Researcher: The target is a DUF4397 domain-containing protein from Eubacteriales, possibly a single domain of it: MDFCNKFQSSINLPNPITQVASMSYDLYQSIQGNFFLGSTDELIFGNGTRAWAGLFNPFNSNVNFFVYSWEVANTGDSPIRAQIWFNSYPTGQPMRVLTVAPGNTALCPLPKPKVKFLQATNVTSEPEDGVKAFVRRAQANTTVGDVEFGKFIFAPGGSFLIDLSNPEAPNEPAKAIVSYTWFEEKINC

The starting design is an 86-residue minibinder: SHIHIDDDGFLFLDLENGNGERIRAIMDFDDDDDDVFNEEDINALVDLLERYGFEVTAEQDGNVLYITITDEDGKTDVIEIRKRER

Where does it sit?

Modeller: Its strands cover target F56, P58, Y89, M95, V97 and L118, with salt bridges to K116 and D129. Its first helix meets the target loop carrying F59 and N60. None of these binders has been made or tested; all structures and outcomes are computed.

Researcher: Binder H4 has no lasting contact, F12 rests against target Y89 and M95, and A44 grazes target F59. I'm tempted to drop H4->Q/F12->W/A44->L. Would I miss a better binder?

Modeller: Yes, keep it; it is predicted to bind better and becomes the running best. The pose shifts: Q4 hydrogen-bonds to the target's P94 backbone, W12 spreads across target F56, Y89, P90, P94 and L118, and L44 reaches target F59 and N60. Burying more nonpolar surface probably helps, though no mutation is isolated.

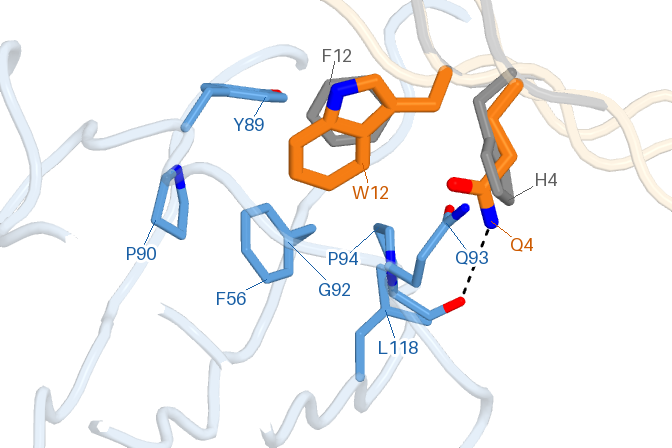
F12->W/H4->Q near target F56, Y89, P94 and L118, with old side chains gray, new ones orange and target residues blue. In every panel, a dashed line is a polar contact in that particular model; a bond that most other predictions lack is treated as absent in the text.

Researcher: H2 brushes target G92, while R24 lies against target Y89 and salt-bridges D129. How does binding shift, if at all, with H2->D/R24->H?

Modeller: The prediction hardly shifts, so the running best stands. D2 holds no contact. H24 keeps target Y89 and hydrogen-bonds to D129, which may substitute for the salt bridge.

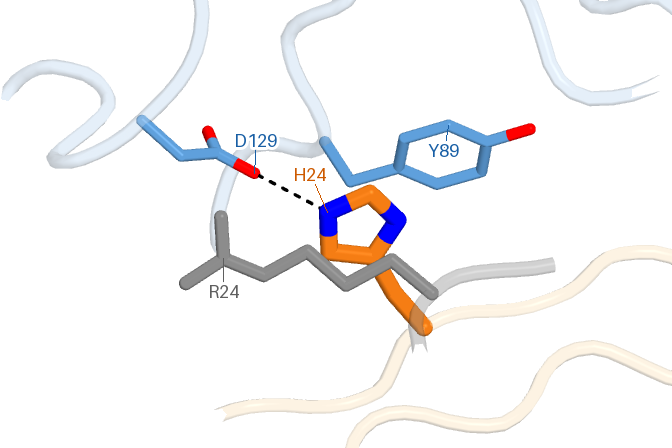
R24->H with target Y89 and D129.

Researcher: D28 touches target P58, salt-bridges K116 and bonds to N60 through its backbone. Helix residue L48 covers target F59. Would ordering D28->E/L48->N give me a better binder?

Modeller: No, a worse one is predicted. Both positions keep their partners, so the contacts don't explain it. Glutamate's extra length or asparagine's polarity could be responsible.

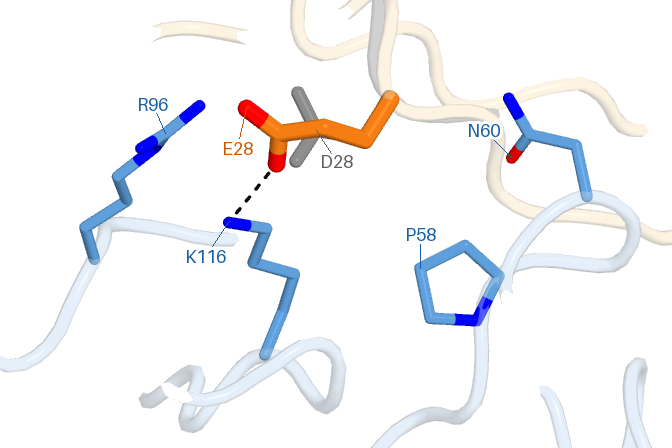
D28->E with target P58, N60, R96 and K116.

Researcher: M27, on the third strand, meets target F59 and N60, and L48 shares F59. Does M27->W/L48->Q improve binding?

Modeller: No, it's roughly neutral in the model, and we keep the running best. Both replacements retain those contacts. This target loop apparently accepts a bulky ring at binder position 27, and a polar side chain at 48 in its company.

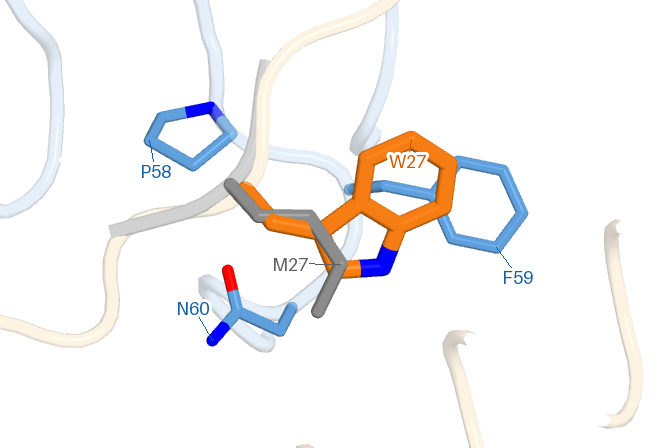
M27->W with target P58, F59 and N60.

Researcher: At those same positions against target F59, can I order M27->E/L48->A without worrying about losing binding?

Modeller: No, predicted binding drops steeply. The binder can't be placed reliably, so there are no contacts to read. Adding a charge while trimming the leucine may leave target F59 poorly covered.

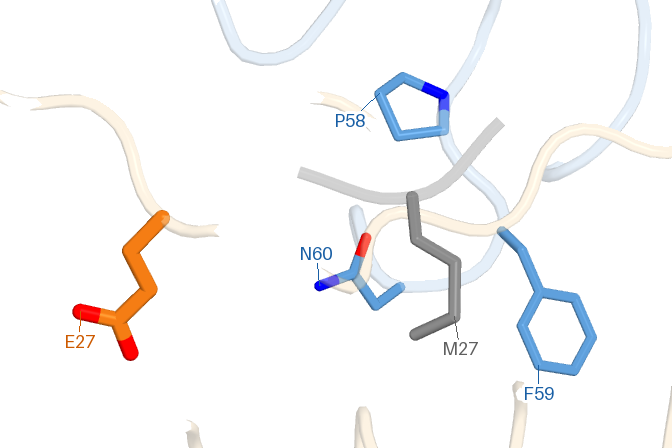
M27->E laid onto the earlier design's pose, with target P58, F59 and N60.

Researcher: Q4 bonds to the target's P94 backbone, and M27 lies along target F59 and N60. How does Q4->V/M27->S look?

Modeller: Very poor; predicted binding deteriorates sharply, again with no trustworthy placement. Valine has no side-chain hydrogen bond to offer and serine supplies little surface, so either could contribute.

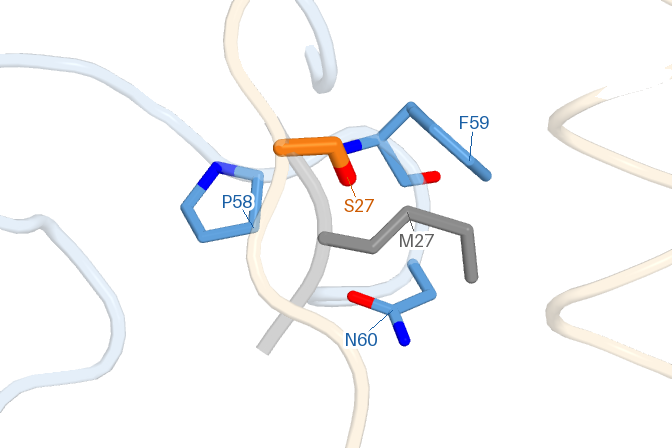
M27->S with target P58, F59 and N60.

Researcher: Loop residue D8 skims target R96, D28 pairs with target K116, and L48 covers target F59. If I drop D8->N/D28->Y/L48->I, do I miss a better binder?

Modeller: No, drop it; predicted binding declines. N8 bonds to the target's P94 backbone, N8 and Y28 both bond to target R96, and I48 keeps F59. However, the bridge to target K116 disappears and binder W12 leaves target F56, losses that may outweigh the additions.

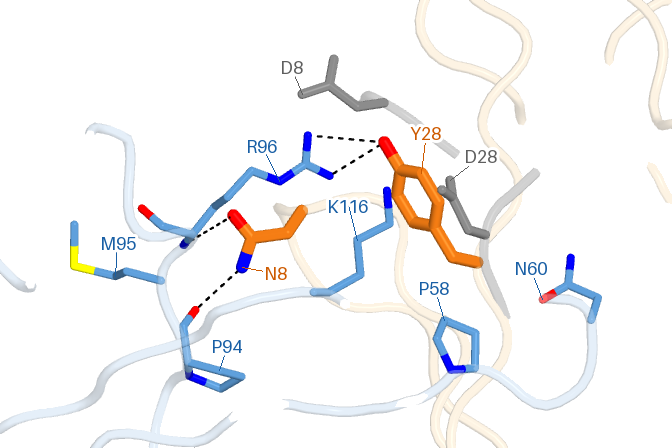
D28->Y/D8->N with target P58, N60, P94, R96 and K116.

Researcher: Q4 holds target P94, D28 bridges to target K116, and helix residue L45 has no regular partner. How does binding shift with Q4->E/D28->Y/L45->Y?

Modeller: Far downward, in the prediction. E4 loses its hold, Y28 cannot form the salt bridge, Y45 finds no partner, and binder L44 leaves target F59. Weakening several anchors together is the likely cause.

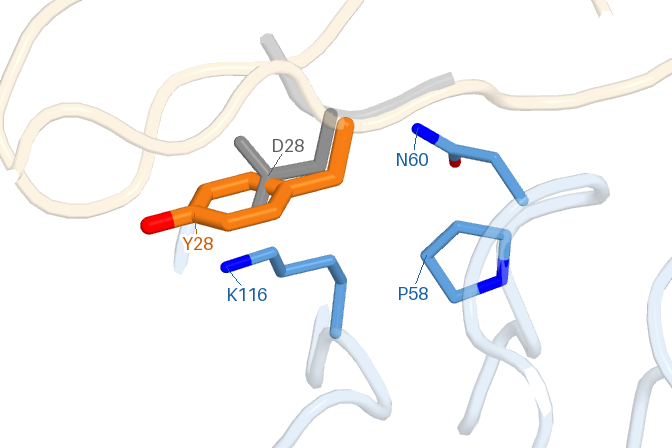
D28->Y with target P58, N60 and K116.

Researcher: Loop residue D6 salt-bridges target R96, L45 is unengaged, and L48 meets target F59. Would ordering D6->E/L45->Q/L48->E give me a better binder?

Modeller: No, the model expects a worse one. E6 loses the bridge, Q45 only grazes target N60, and E48 sits against target F59. A carboxylate beside that nonpolar ring may be costly, but the mutations can't be separated.

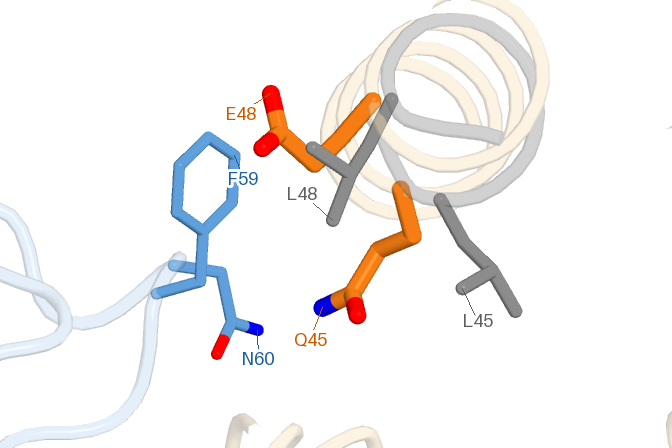
L48->E/L45->Q with target F59 and N60.

Researcher: R24 pairs with target D129. On the helix, D41 hydrogen-bonds to target N60, and L44 touches both F59 and N60. Does R24->M/D41->K/L44->W improve binding?

Modeller: No, it makes predicted binding worse. M24 keeps only target Y89, K41 loses the hydrogen bond, and W44 touches F59 while binder L48 comes off it. Lost polar pairings and a crowded helix face are both plausible reasons.

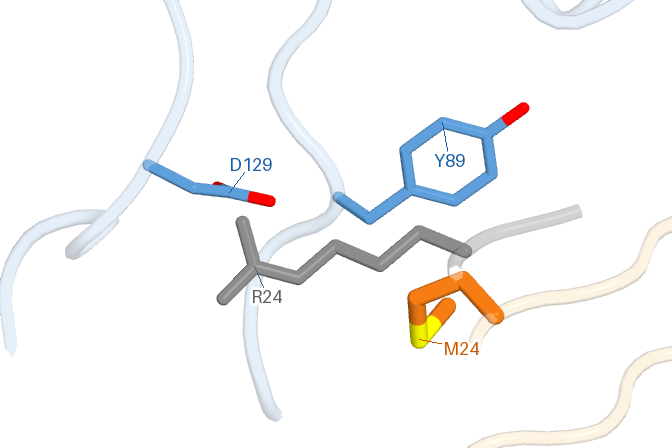
R24->M with target Y89 and D129.

Researcher: H2 still brushes target G92, and D6 bridges to target R96. Can I order H2->D/D6->P without losing binding?

Modeller: Yes, predicted binding improves, giving a new running best. D2 meets target T91 and bonds to the G92 backbone. P6 gives up the bridge and only skims target M95 and V97, but binder D7 and F10 settle onto V97. Since H2->D appeared in a neutral round, proline may be helping by shaping the loop, though it isn't tested alone.

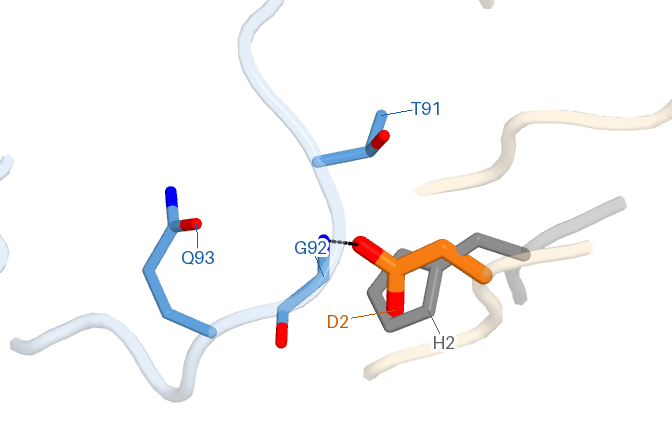
H2->D with target T91, G92 and Q93.

Researcher: F10 covers target V97, K116 and L118. R22 lightly touches target T91 and E128, as F29 does target N60. How does F10->N/R22->K/F29->Y look?

Modeller: Poor; computed binding deteriorates. N10 retains only target K116, K22 and Y29 engage nothing, and binder W12 loses target L118. A polar amide may suit this largely hydrophobic patch badly.

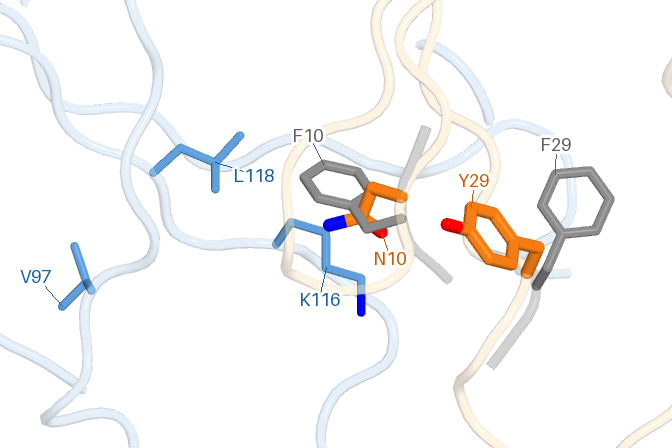
F10->N/F29->Y with target V97, K116 and L118.

Researcher: R22 is marginal, whereas I26 nestles among target F56, P58 and Y89 and pairs backbones with F59. I'm tempted to drop R22->L/I26->F. Would I miss a better binder?

Modeller: No, drop it; predicted binding falls a long way. L22 makes no contact, while F26 keeps the old partners and adds target K116. The ring may be too bulky here, but the contacts themselves don't account for the fall.

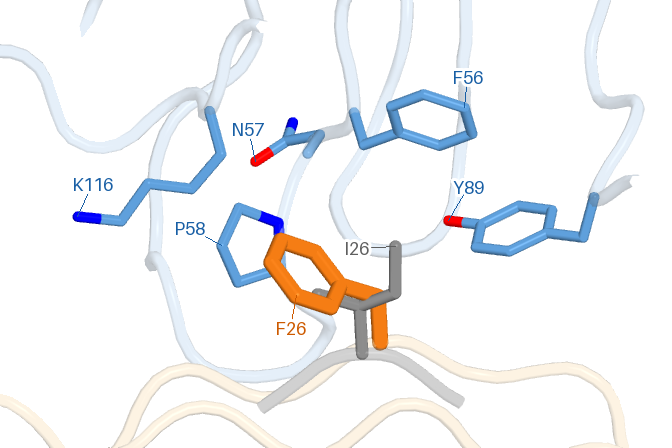
I26->F with target F56, P58, Y89 and K116.

Researcher: F10 spans target V97, K116 and L118, while L44 and L48 share target F59. How does binding shift with F10->E/L44->V/L48->Y?

Modeller: The prediction shifts downward. E10 salt-bridges target K116 but leaves V97 and L118. V44 and Y48 both touch target F59, though V44 loses N60. The new charge pair may not repay the cost of stripping water from glutamate, or the helix may fit less well.

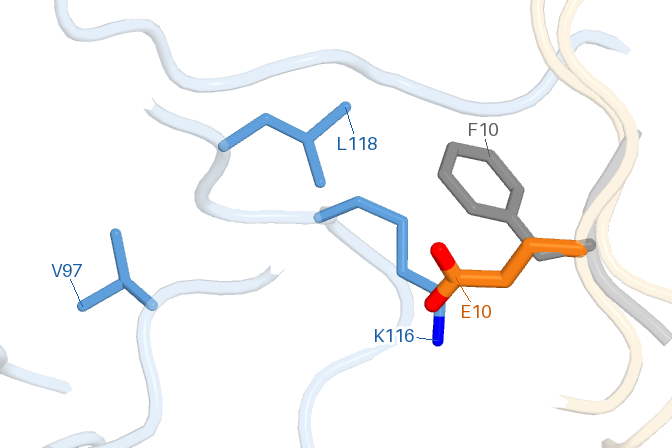
F10->E with target V97, K116 and L118.

Researcher: F10 has those same partners, and loop residue D31 has none. Would ordering F10->L/D31->Q give me a better binder?

Modeller: Yes, a better one is predicted, and it becomes the running best. Q31 hydrogen-bonds to the target's N60 backbone, which may supply the gain. L10 keeps only target K116, much as asparagine and glutamate did, so if this position matters, staying nonpolar probably counts for more than reach.

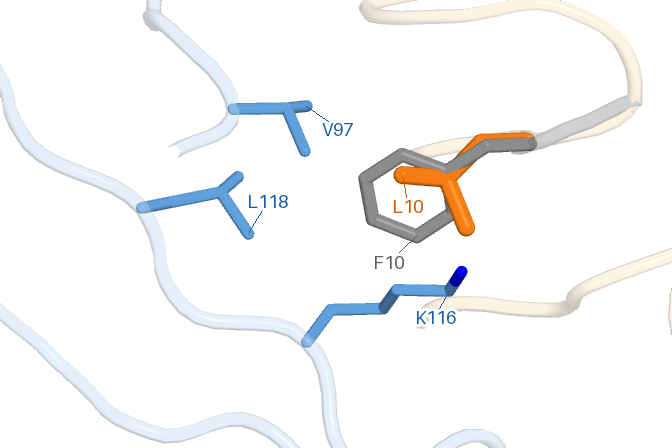
F10->L with target V97, K116 and L118.

Researcher: R24 still pairs with target D129, and I26 contacts target F56, P58, Y89 and K116. Does R24->H/I26->L improve binding?

Modeller: No, it's computed as roughly neutral, so the running best stays. H24 again hydrogen-bonds to target D129. L26 loses target Y89 but preserves the rest, including the backbone pairing, suggesting that an aliphatic residue of equal size fits.

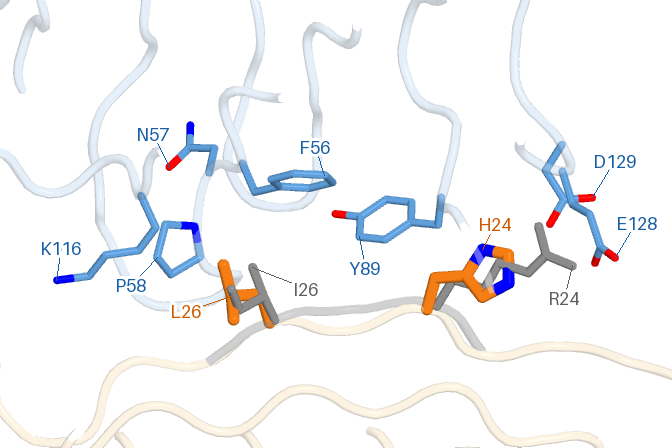
I26->L/R24->H with target F56, P58, Y89, K116 and D129.

Researcher: D14 rests on target T91, while R24 and D28 bridge to target D129 and K116. Can I order D14->E/R24->A/D28->Q without losing binding?

Modeller: No, expect a large drop. E14 bonds to the target's G92 backbone and Q28 to K116, but both salt bridges vanish, as do the hydrogen bonds from binder Q4 and Q31. Unlike histidine, alanine offers target D129 nothing, which probably adds to the loss.

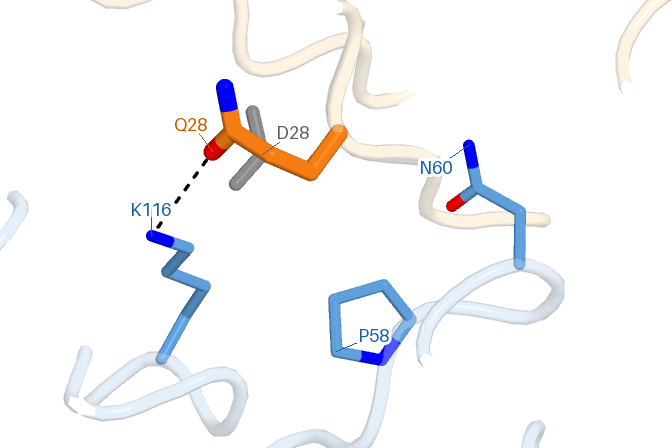
D28->Q with target P58, N60 and K116.

Researcher: Q4 now bonds to the target's Q93 backbone and touches M95. M27 meets target N60, and D28 bridges to target K116. How does Q4->K/M27->Q/D28->V look?

Modeller: Very poor; modelled binding deteriorates badly. K4 merely brushes its partners, Q27 stays by target N60, V28 lacks the salt bridge, and binder Q31 loses its hydrogen bond. Those missing polar anchors likely explain much of it.

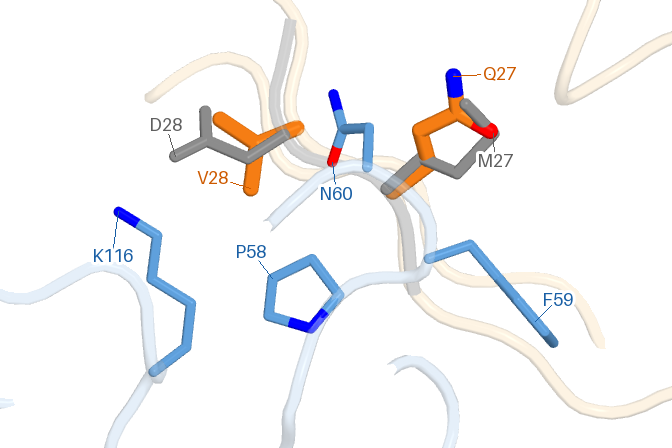
D28->V/M27->Q with target P58, F59, N60 and K116.

Researcher: Which design is best overall?

Modeller: The one carrying H2->D/H4->Q/D6->P/F10->L/F12->W/D31->Q/A44->L, predicted to bind far better than the start, with a confidently modelled interface: SDIQIPDDGLLWLDLENGNGERIRAIMDFDQDDDDVFNEEDINLLVDLLERYGFEVTAEQDGNVLYITITDEDGKTDVIEIRKRER

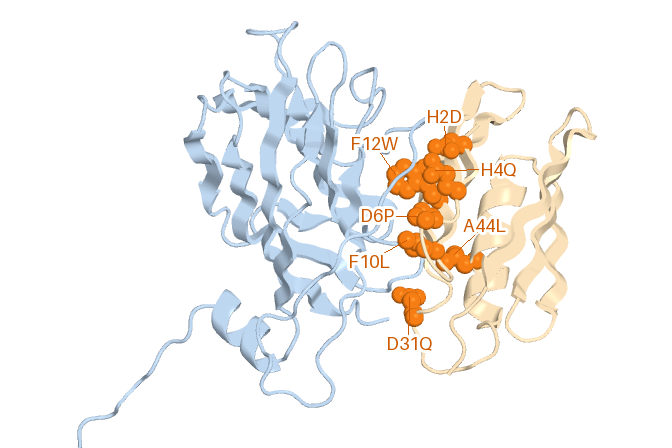
The final complex, with the target pale blue, the binder pale orange and side chains differing from the start as orange spheres.

Researcher: What does this target want from a binder?

Modeller: Mutations came in groups, so individual preferences are inferred. The predictions favor a hydrophobic centre: binder W12 over target F56, Y89 and L118, isoleucine or leucine at 26 with its backbone paired to target F59, and a nonpolar residue at 10. Around target F59 and N60, they favor leucines at binder 44 and 48, and methionine or tryptophan at 27.

At the edges, they favor binder D28 opposite target K116, arginine or histidine at 24 for target D129, and D41 for target N60. Binder D2, Q4 and Q31 bond to target backbone, with proline at 6 in the nearby loop.

They argue against replacing Q4 or D28, even with glutamate, putting phenylalanine at 26, using small or polar residues at 27, making 10 polar, or leaving target D129 unpartnered.